An asparagine on a helix, its polar amide set among largely nonpolar neighbours, is the most distinctive residue of this site on a bacterial NlpC/P60 domain-containing protein. Facing it is a 68-residue minibinder. Every structure here is predicted, and every binding outcome is inferred from those structures, not measured.

The target, possibly one domain of the full protein: MWGGNSAKGCDCSGFVQTVYKANGIQLPRDARQQALKGKQIIPADDFSNVEPGDLLFFGTGNRITHVGLSLGGYRFIHQDSEVRLSSFDEHDPDFSAYRKRTFKRIQRILK

The starting binder and first running best: QRRRPPVYRRELRNETTGEVVRLPPPPRDLVDPRGLFLRPGESKSLSFPVRDARGRRHEWTSTTTRLN

Backbone model:
Amino acid sequence: MWGGNSAKGCDCSGFVQTVYKANGIQLPRDARQQALKGKQIIPADDFSNVEPGDLLFFGTGNRITHVGLSLGGYRFIHQDSEVRLSSFDEHDPDFSAYRKRTFKRIQRILK
Amino acid sequence: QRRRPPVYRRELRNETTGEVVRLPPPPRDLVDPRGLFLRPGESKSLSFPVRDARGRRHEWTSTTTRLN
Repeated sequence: MWGGNSAKGCDCSGFVQTVYKANGIQLPRDARQQALKGKQIIPADDFSNVEPGDLLFFGTGNRITHVGLSLGGYRFIHQDSEVRLSSFDEHDPDFSAYRKRTFKRIQRILK
Repeated sequence: QRRRPPVYRRELRNETTGEVVRLPPPPRDLVDPRGLFLRPGESKSLSFPVRDARGRRHEWTSTTTRLN
């Protein structure tokens, strides 16, 4: 079950880990360690270079506290109490101002 | 000297709407050889609910298929 908050925010990185494990890829359990894998992607202003499978990292200051799985462009899925669809596109019904405001970096694992 | 490496197709599918998001293949150094035992044509899937902004739950499936 992916639902419910666990202490320390482990559910978000555990979700990403589980999706990647189902595809034969091991990732670290912790979001901060996941943020060190692959290569960093600098998103274009319209996020046109963000690809499905990219990992989006969020946090406060210099600390990573959350991770999501990109569907390409502005859209992503992530475990946040439960697995949710979110977007940085203000015109998308799934728009999340909070996640857009706390967004930190993108890592590409699948290439 | 060896058989060709496996070729995989990877996708995320929203089973509720029919949307399909194709994933690119992984770098070789990230594939866990013990984690994915597929014969040609076989698939492995993981399903999970995803909530949209209106609170509706969609069923999504992550599928890996071996092509060769």

That asparagine is target N23, met by binder R10, S62 and T64. The binder's third strand runs from the same helix to target V83 and L85, while a proline-rich loop lies along the target's C-terminal end. Below, residues belong to the binder unless marked as the target's.

## Design 1

Q: What happens with E19Q in the second strand and D32T in the long loop?

A: The design is a poorer predicted binder. E19 forms a salt bridge with target R75, which neutral Q19 only grazes. T32 keeps the backbone hydrogen bond to target G24, so the lost charge pair is the likelier cause.

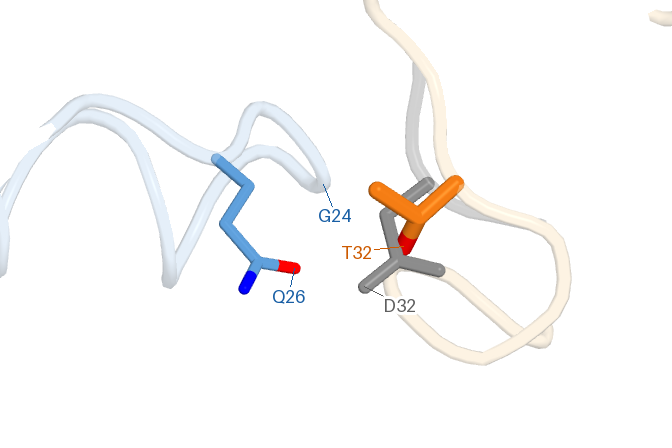
D32T beside target G24 and Q26, with the old side chain gray, the new one orange and target residues blue. Dashes in these pictures mark polar contacts in a single prediction; the text counts only contacts that most of the models share.

## Design 2

Q: How do P24D in the loop and S62F in the fourth strand fare?

A: They give a comparable predicted binder. D24 gives up proline's contacts with target L110 and K111. F62 exchanges a hydrogen bond to target N23 for packing against target V19 and N23. A loss and a gain may cancel, or both may matter little.

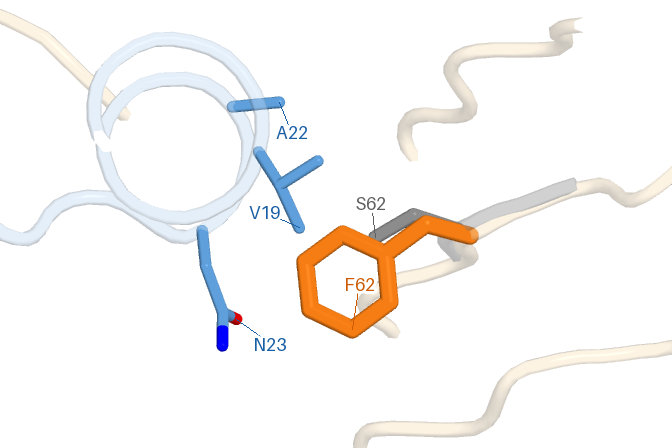
S62F with target V19, A22 and N23.

## Design 3

Q: What about P24I with R51N in the third strand?

A: Predicted binding is about the same. I24 rests on target E51 and K111 instead of L110 and K111. N51 replaces the salt bridge to target E82 with a hydrogen bond and retains the backbone pairing with target V83 and L85, which may be enough to stand in for arginine.

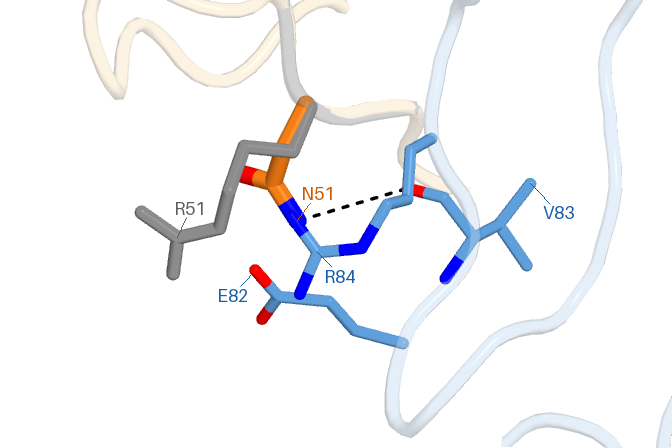
R51N with target E82, V83 and R84.

## Design 4

Q: And if the third strand takes L46V and R51Q?

A: A poorer predicted binder results. L46 spans target T18, V19 and A22, whereas the shorter valine reaches only the last. Q51 keeps the backbone pairing and leans on target R84, but loses target E82. Either loss could be responsible.

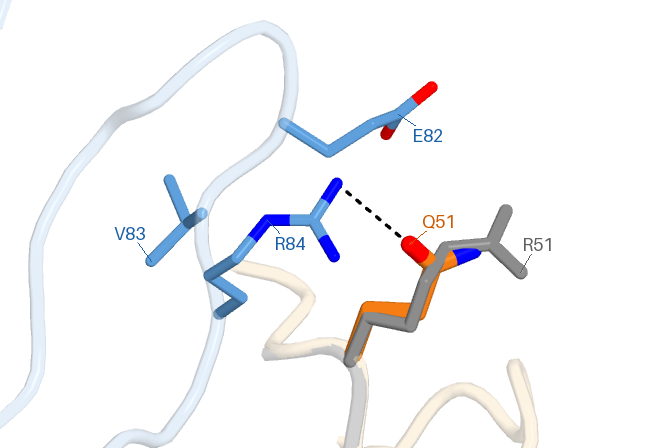
R51Q alongside target E82, V83 and R84.

## Design 5

Q: What do the loop substitutions L30N and A53T do?

A: They make a poorer predicted binder. Polar N30 loses leucine's contact with target I109, and P24 and P27 lose contacts at the target's C-terminal end. T53 adds hydrogen bonds to target P93 and D94, which apparently do not make up for the lost packing.

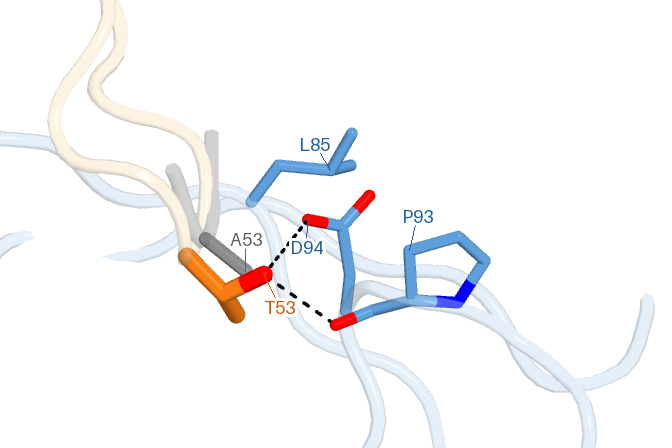
A53T with target L85, P93 and D94.

## Design 6

Q: What follows from V21A alone, in the second strand?

A: The predicted binder is neither better nor poorer. Valine touches target P52 and L71, and alanine keeps only the proline. Meanwhile L23 gains target G53 and P24 loses target K111. In this setting, the smaller side chain seems sufficient.

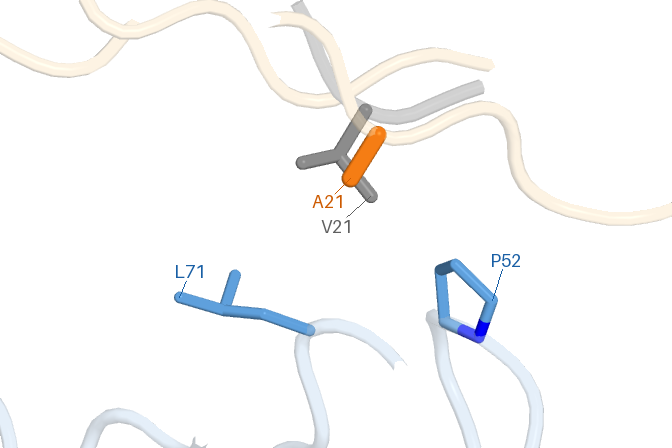
V21A with target P52 and L71.

## Design 7

Q: How does the long loop respond to L23Y and D32E?

A: Predicted binding holds roughly level. L23 sits against target P52, and the larger tyrosine also reaches target N23, G53 and L110, though P24 loses that leucine. E32 keeps the bond to target G24, which uses only backbone atoms. Wider contact need not bring a gain.

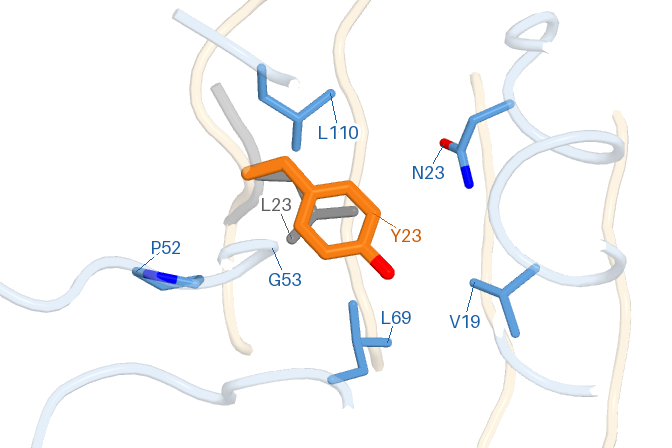
L23Y among target residues including N23, P52, G53 and L110.

## Design 8

Q: What about L23H by itself?

A: This is a similar predicted binder to the running best. Histidine retains target P52 and picks up target L110 as P24 lets it go, so the exchange looks even.

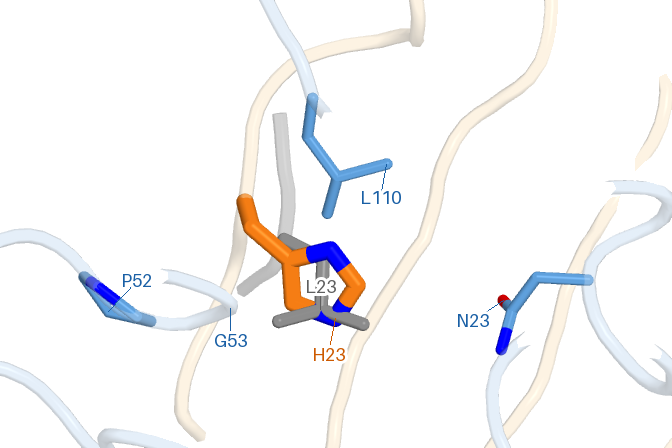
L23H with target N23, P52, G53 and L110.

## Design 9

Q: What does R54I do in the loop after the third strand?

A: It yields a far poorer predicted binder. Neither side chain touches the target consistently, so the contacts do not explain this. A branched, nonpolar residue might disturb the turn between strands, but that is conjecture.

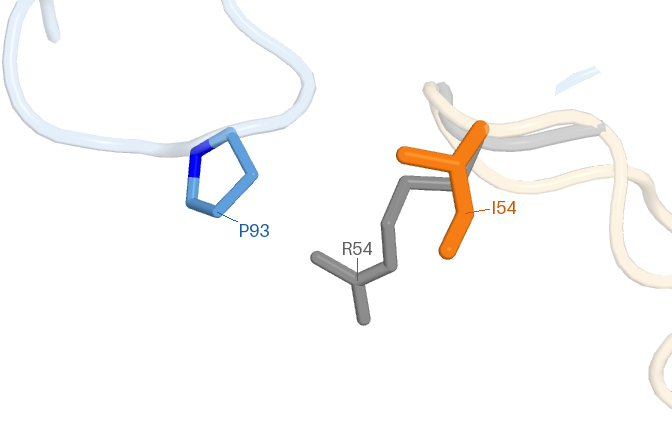
R54I near target P93.

## Design 10

Q: How do two serines, V21S and L30S, compare with the running best?

A: The pair makes a poorer predicted binder. S21 keeps target P52 but not L71, and S30 leaves target I109, merely brushing target I25. P24 also loses target K111, and V50 loses target I77. Since alanine is tolerated at 21, suspicion falls on position 30, although serine's polarity at 21 could also count.

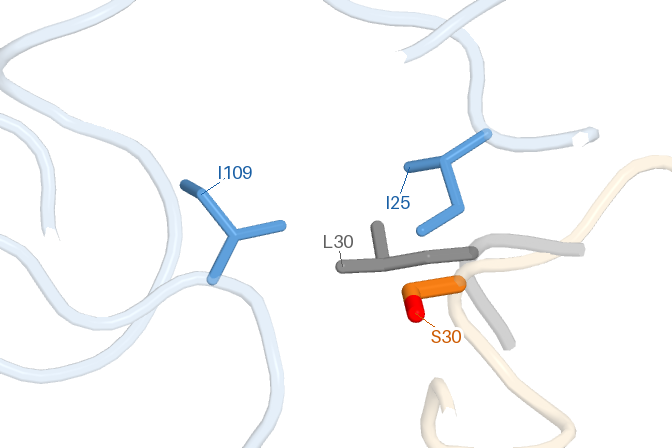
L30S with target I25 and I109.

## Design 11

Q: What comes of R10Q in the first strand and V50Y in the third?

A: Little changes in predicted binding. Where arginine simply lies against target N23, glutamine adds hydrogen bonds to it and to the backbone of target V19, and touches target A22. Tyrosine keeps only target V83 from valine's patch of target I77, V83, R84 and L85. Gains at the helix may offset losses at the strands.

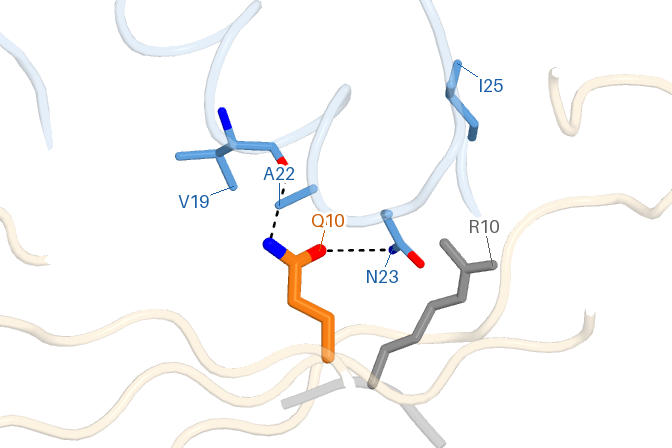
R10Q with target V19, A22, N23 and I25.

## Design 12

Q: What if R10L comes with V31I in the long loop?

A: This is a better predicted binder and becomes the running best. L10 keeps the contact with target N23 and adds target L110, while L23 gains target G53. I31, like valine, only skims target G24. Nonpolar packing at position 10 is a plausible reason, though neither substitution is tested alone.

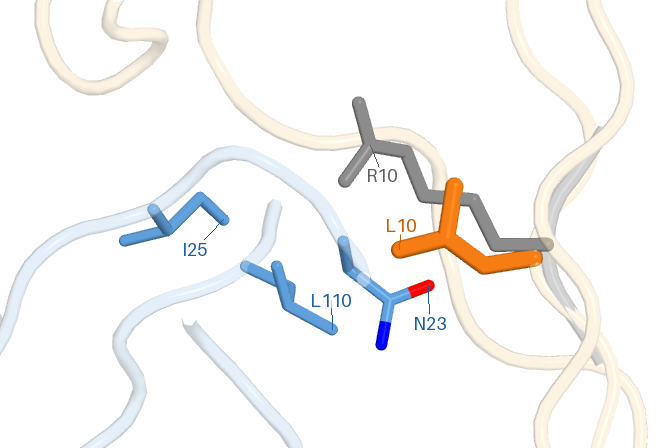
R10L with target N23, I25 and L110.

## Design 13

Q: With L10 and I31 carried forward, what does L23R do?

A: The result is a far poorer predicted binder. Leucine lies against target P52, G53 and L110. Arginine gains a salt bridge to target E51 and hydrogen bonds to the target backbone, but brings its positive charge near target R108. P24 also loses target L110, and P26 loses target I25. Repulsion and a disturbed loop probably outweigh the new bonds.

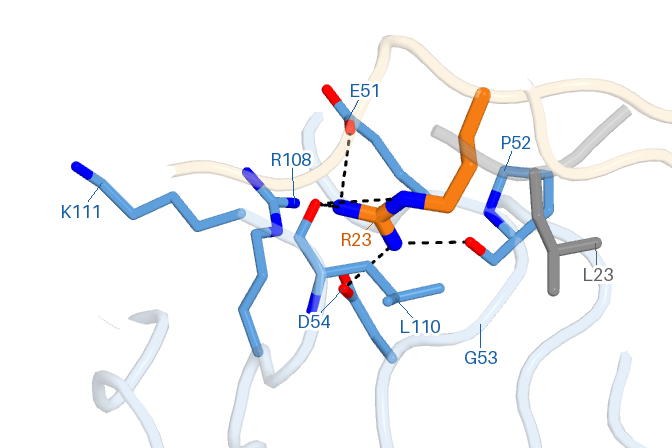
L23R among target residues including E51, P52, R108 and L110.

## Design 14

Q: How do E19D and A53S fare?

A: Together they give a poorer predicted binder. Aspartate keeps the charge but is a carbon shorter, and the salt bridge to target R75 disappears. S53 adds hydrogen bonds to target P93 and D94. Design 1 points toward the lost bridge, yet both designs with a hydroxyl at 53 also fall behind.

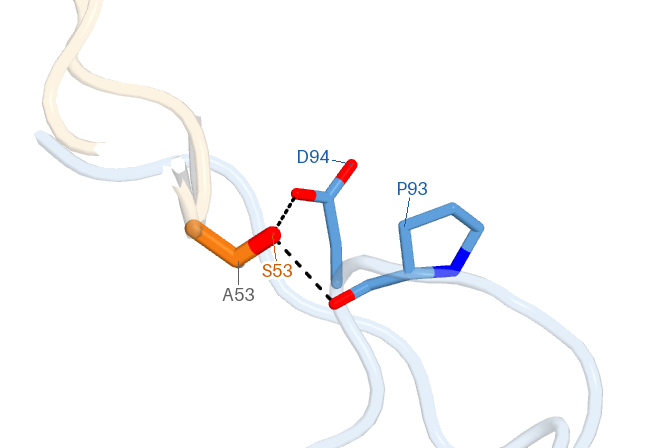
A53S with target P93 and D94.

## Design 15

Q: What is the effect of L36R in the long loop?

A: It leaves an equivalent predicted binder. Arginine loses leucine's contact with target G24, and the backbone bond from D32 goes too. I31 and F37 settle against that same glycine, perhaps compensating.

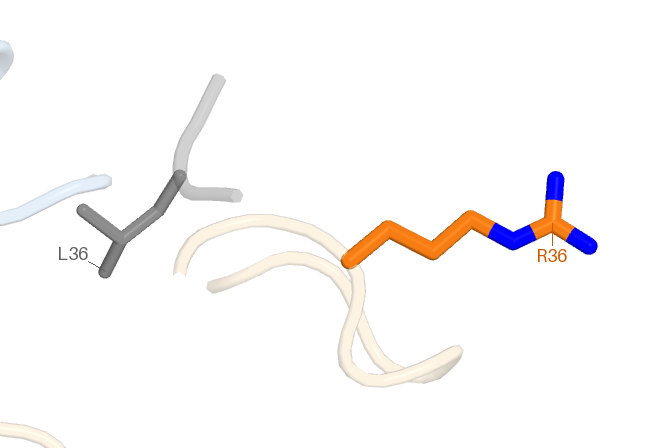
L36R, with the old binder laid onto the new pose and no target residue near enough to draw.

## Design 16

Q: Where do L30Y and V50D lead?

A: To a far poorer predicted binder. Y30 preserves leucine's contacts with target I25 and I109. D50 stops packing against target I77 and L85, and although it bonds to the latter's backbone, R51 loses its own bond there. F48 also leaves target I77. Burying a charge in this nonpolar patch is the likelier problem.

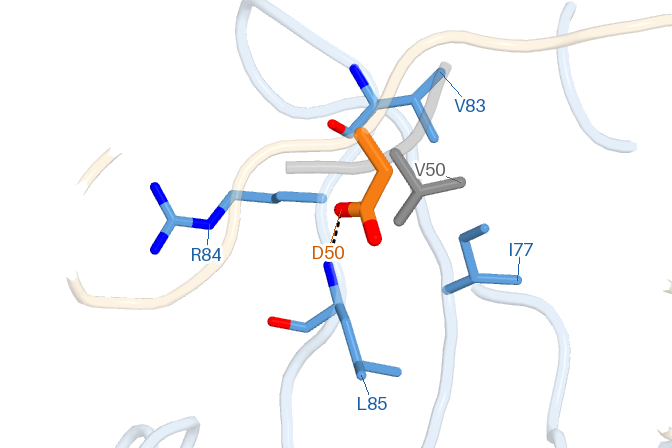
V50D with target I77, V83, R84 and L85.

## Design 17

Q: What about two loop alanines, R28A and G35A?

A: They produce a better predicted binder, and both join the running best. Position 28 has no lasting target contact before or after, and A35 just reaches target G24. P24 gains target E51 and L36 gains target N23, while P26 loses target I25. These shifts explain little, though alanine in place of flexible glycine may steady the loop.

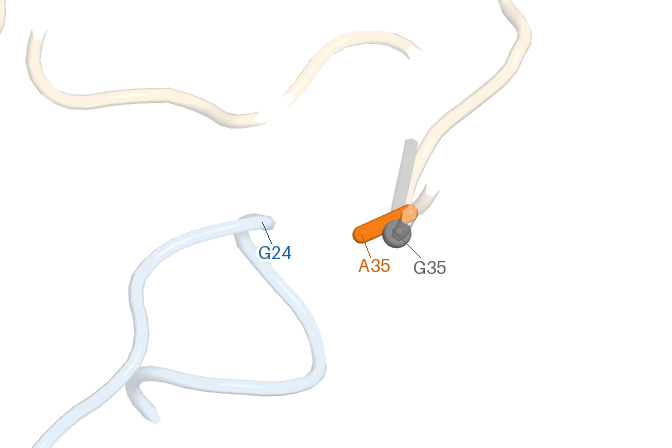
G35A near target G24.

## Design 18

Q: What happens when T64P puts proline in the fourth strand?

A: A better predicted binder emerges and takes over as the running best. Threonine's hydrogen bond to target N23 gives way to packing by the proline ring. Proline often disrupts strands, but here its shape or rigidity may suit a position near the chain's end.

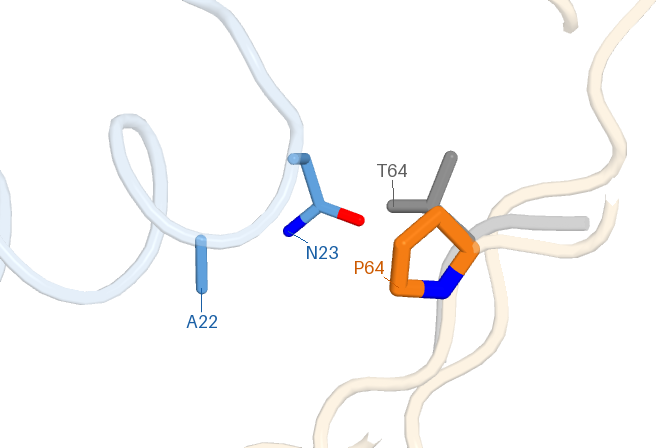
T64P with target A22 and N23.

## Design 19

Q: How does V21A fare alongside P26L in the loop?

A: The combination is a far poorer predicted binder. A21 still touches target P52 and L71, and L26 meets target I25 and L110, where proline only grazed the latter. P24 loses target E51, but the contacts hardly explain such a drop. V21A is tolerated in an earlier background, so losing proline's stiffness is a reasonable suspect.

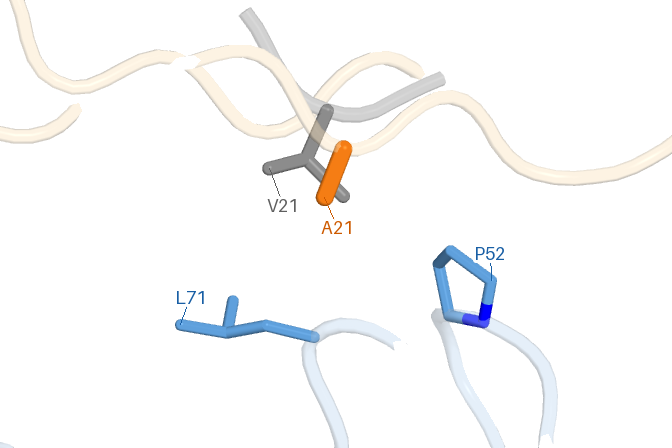
V21A beside target P52 and L71.

## The overall best

Design 18 is the overall best. It carries R10L, R28A, V31I, G35A and T64P and is a far better predicted binder than the start, with a confidently modelled interface.

Its sequence: QRRRPPVYRLELRNETTGEVVRLPPPPADLIDPRALFLRPGESKSLSFPVRDARGRRHEWTSTPTRLN

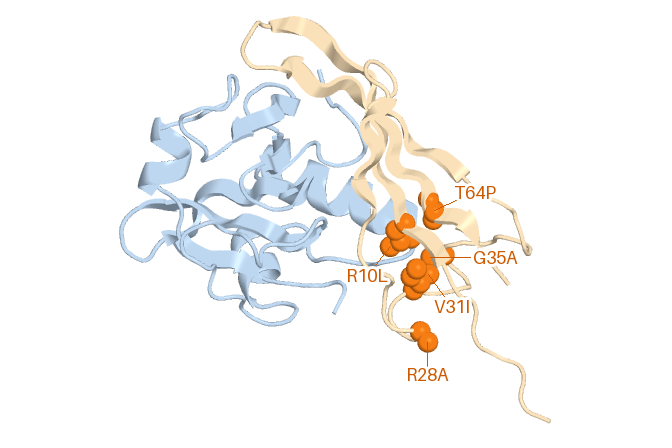
The final complex, with the target pale blue, the binder pale orange and side chains that differ from the start as orange spheres.

## What this target wants

Around target N23, the predictions favor nonpolar packing from binder L10 and P64, beside a hydrogen bond from S62. Only the proline's benefit is shown in isolation. Along the third strand they favor hydrophobic L46, F48 and V50, backbone pairing from position 51 to target V83 and L85, and a polar side chain there that reaches target E82. Glutamate at 19 appears to offer both the charge and the length for target R75.

In the loops, the favored pattern is a large, mostly nonpolar residue at 30 against target I25 and I109, with P26, A53 and R54 retained and A28 and A35 added together. Position 23 accepts leucine, tyrosine or histidine.

The predictions argue against arginine at 23 and isoleucine at 54. Less directly, through paired substitutions, they also disfavor aspartate at 50, leucine at 26 and small polar residues at 30. Extra hydrogen bonds are no reliable replacement for lost nonpolar packing on this surface.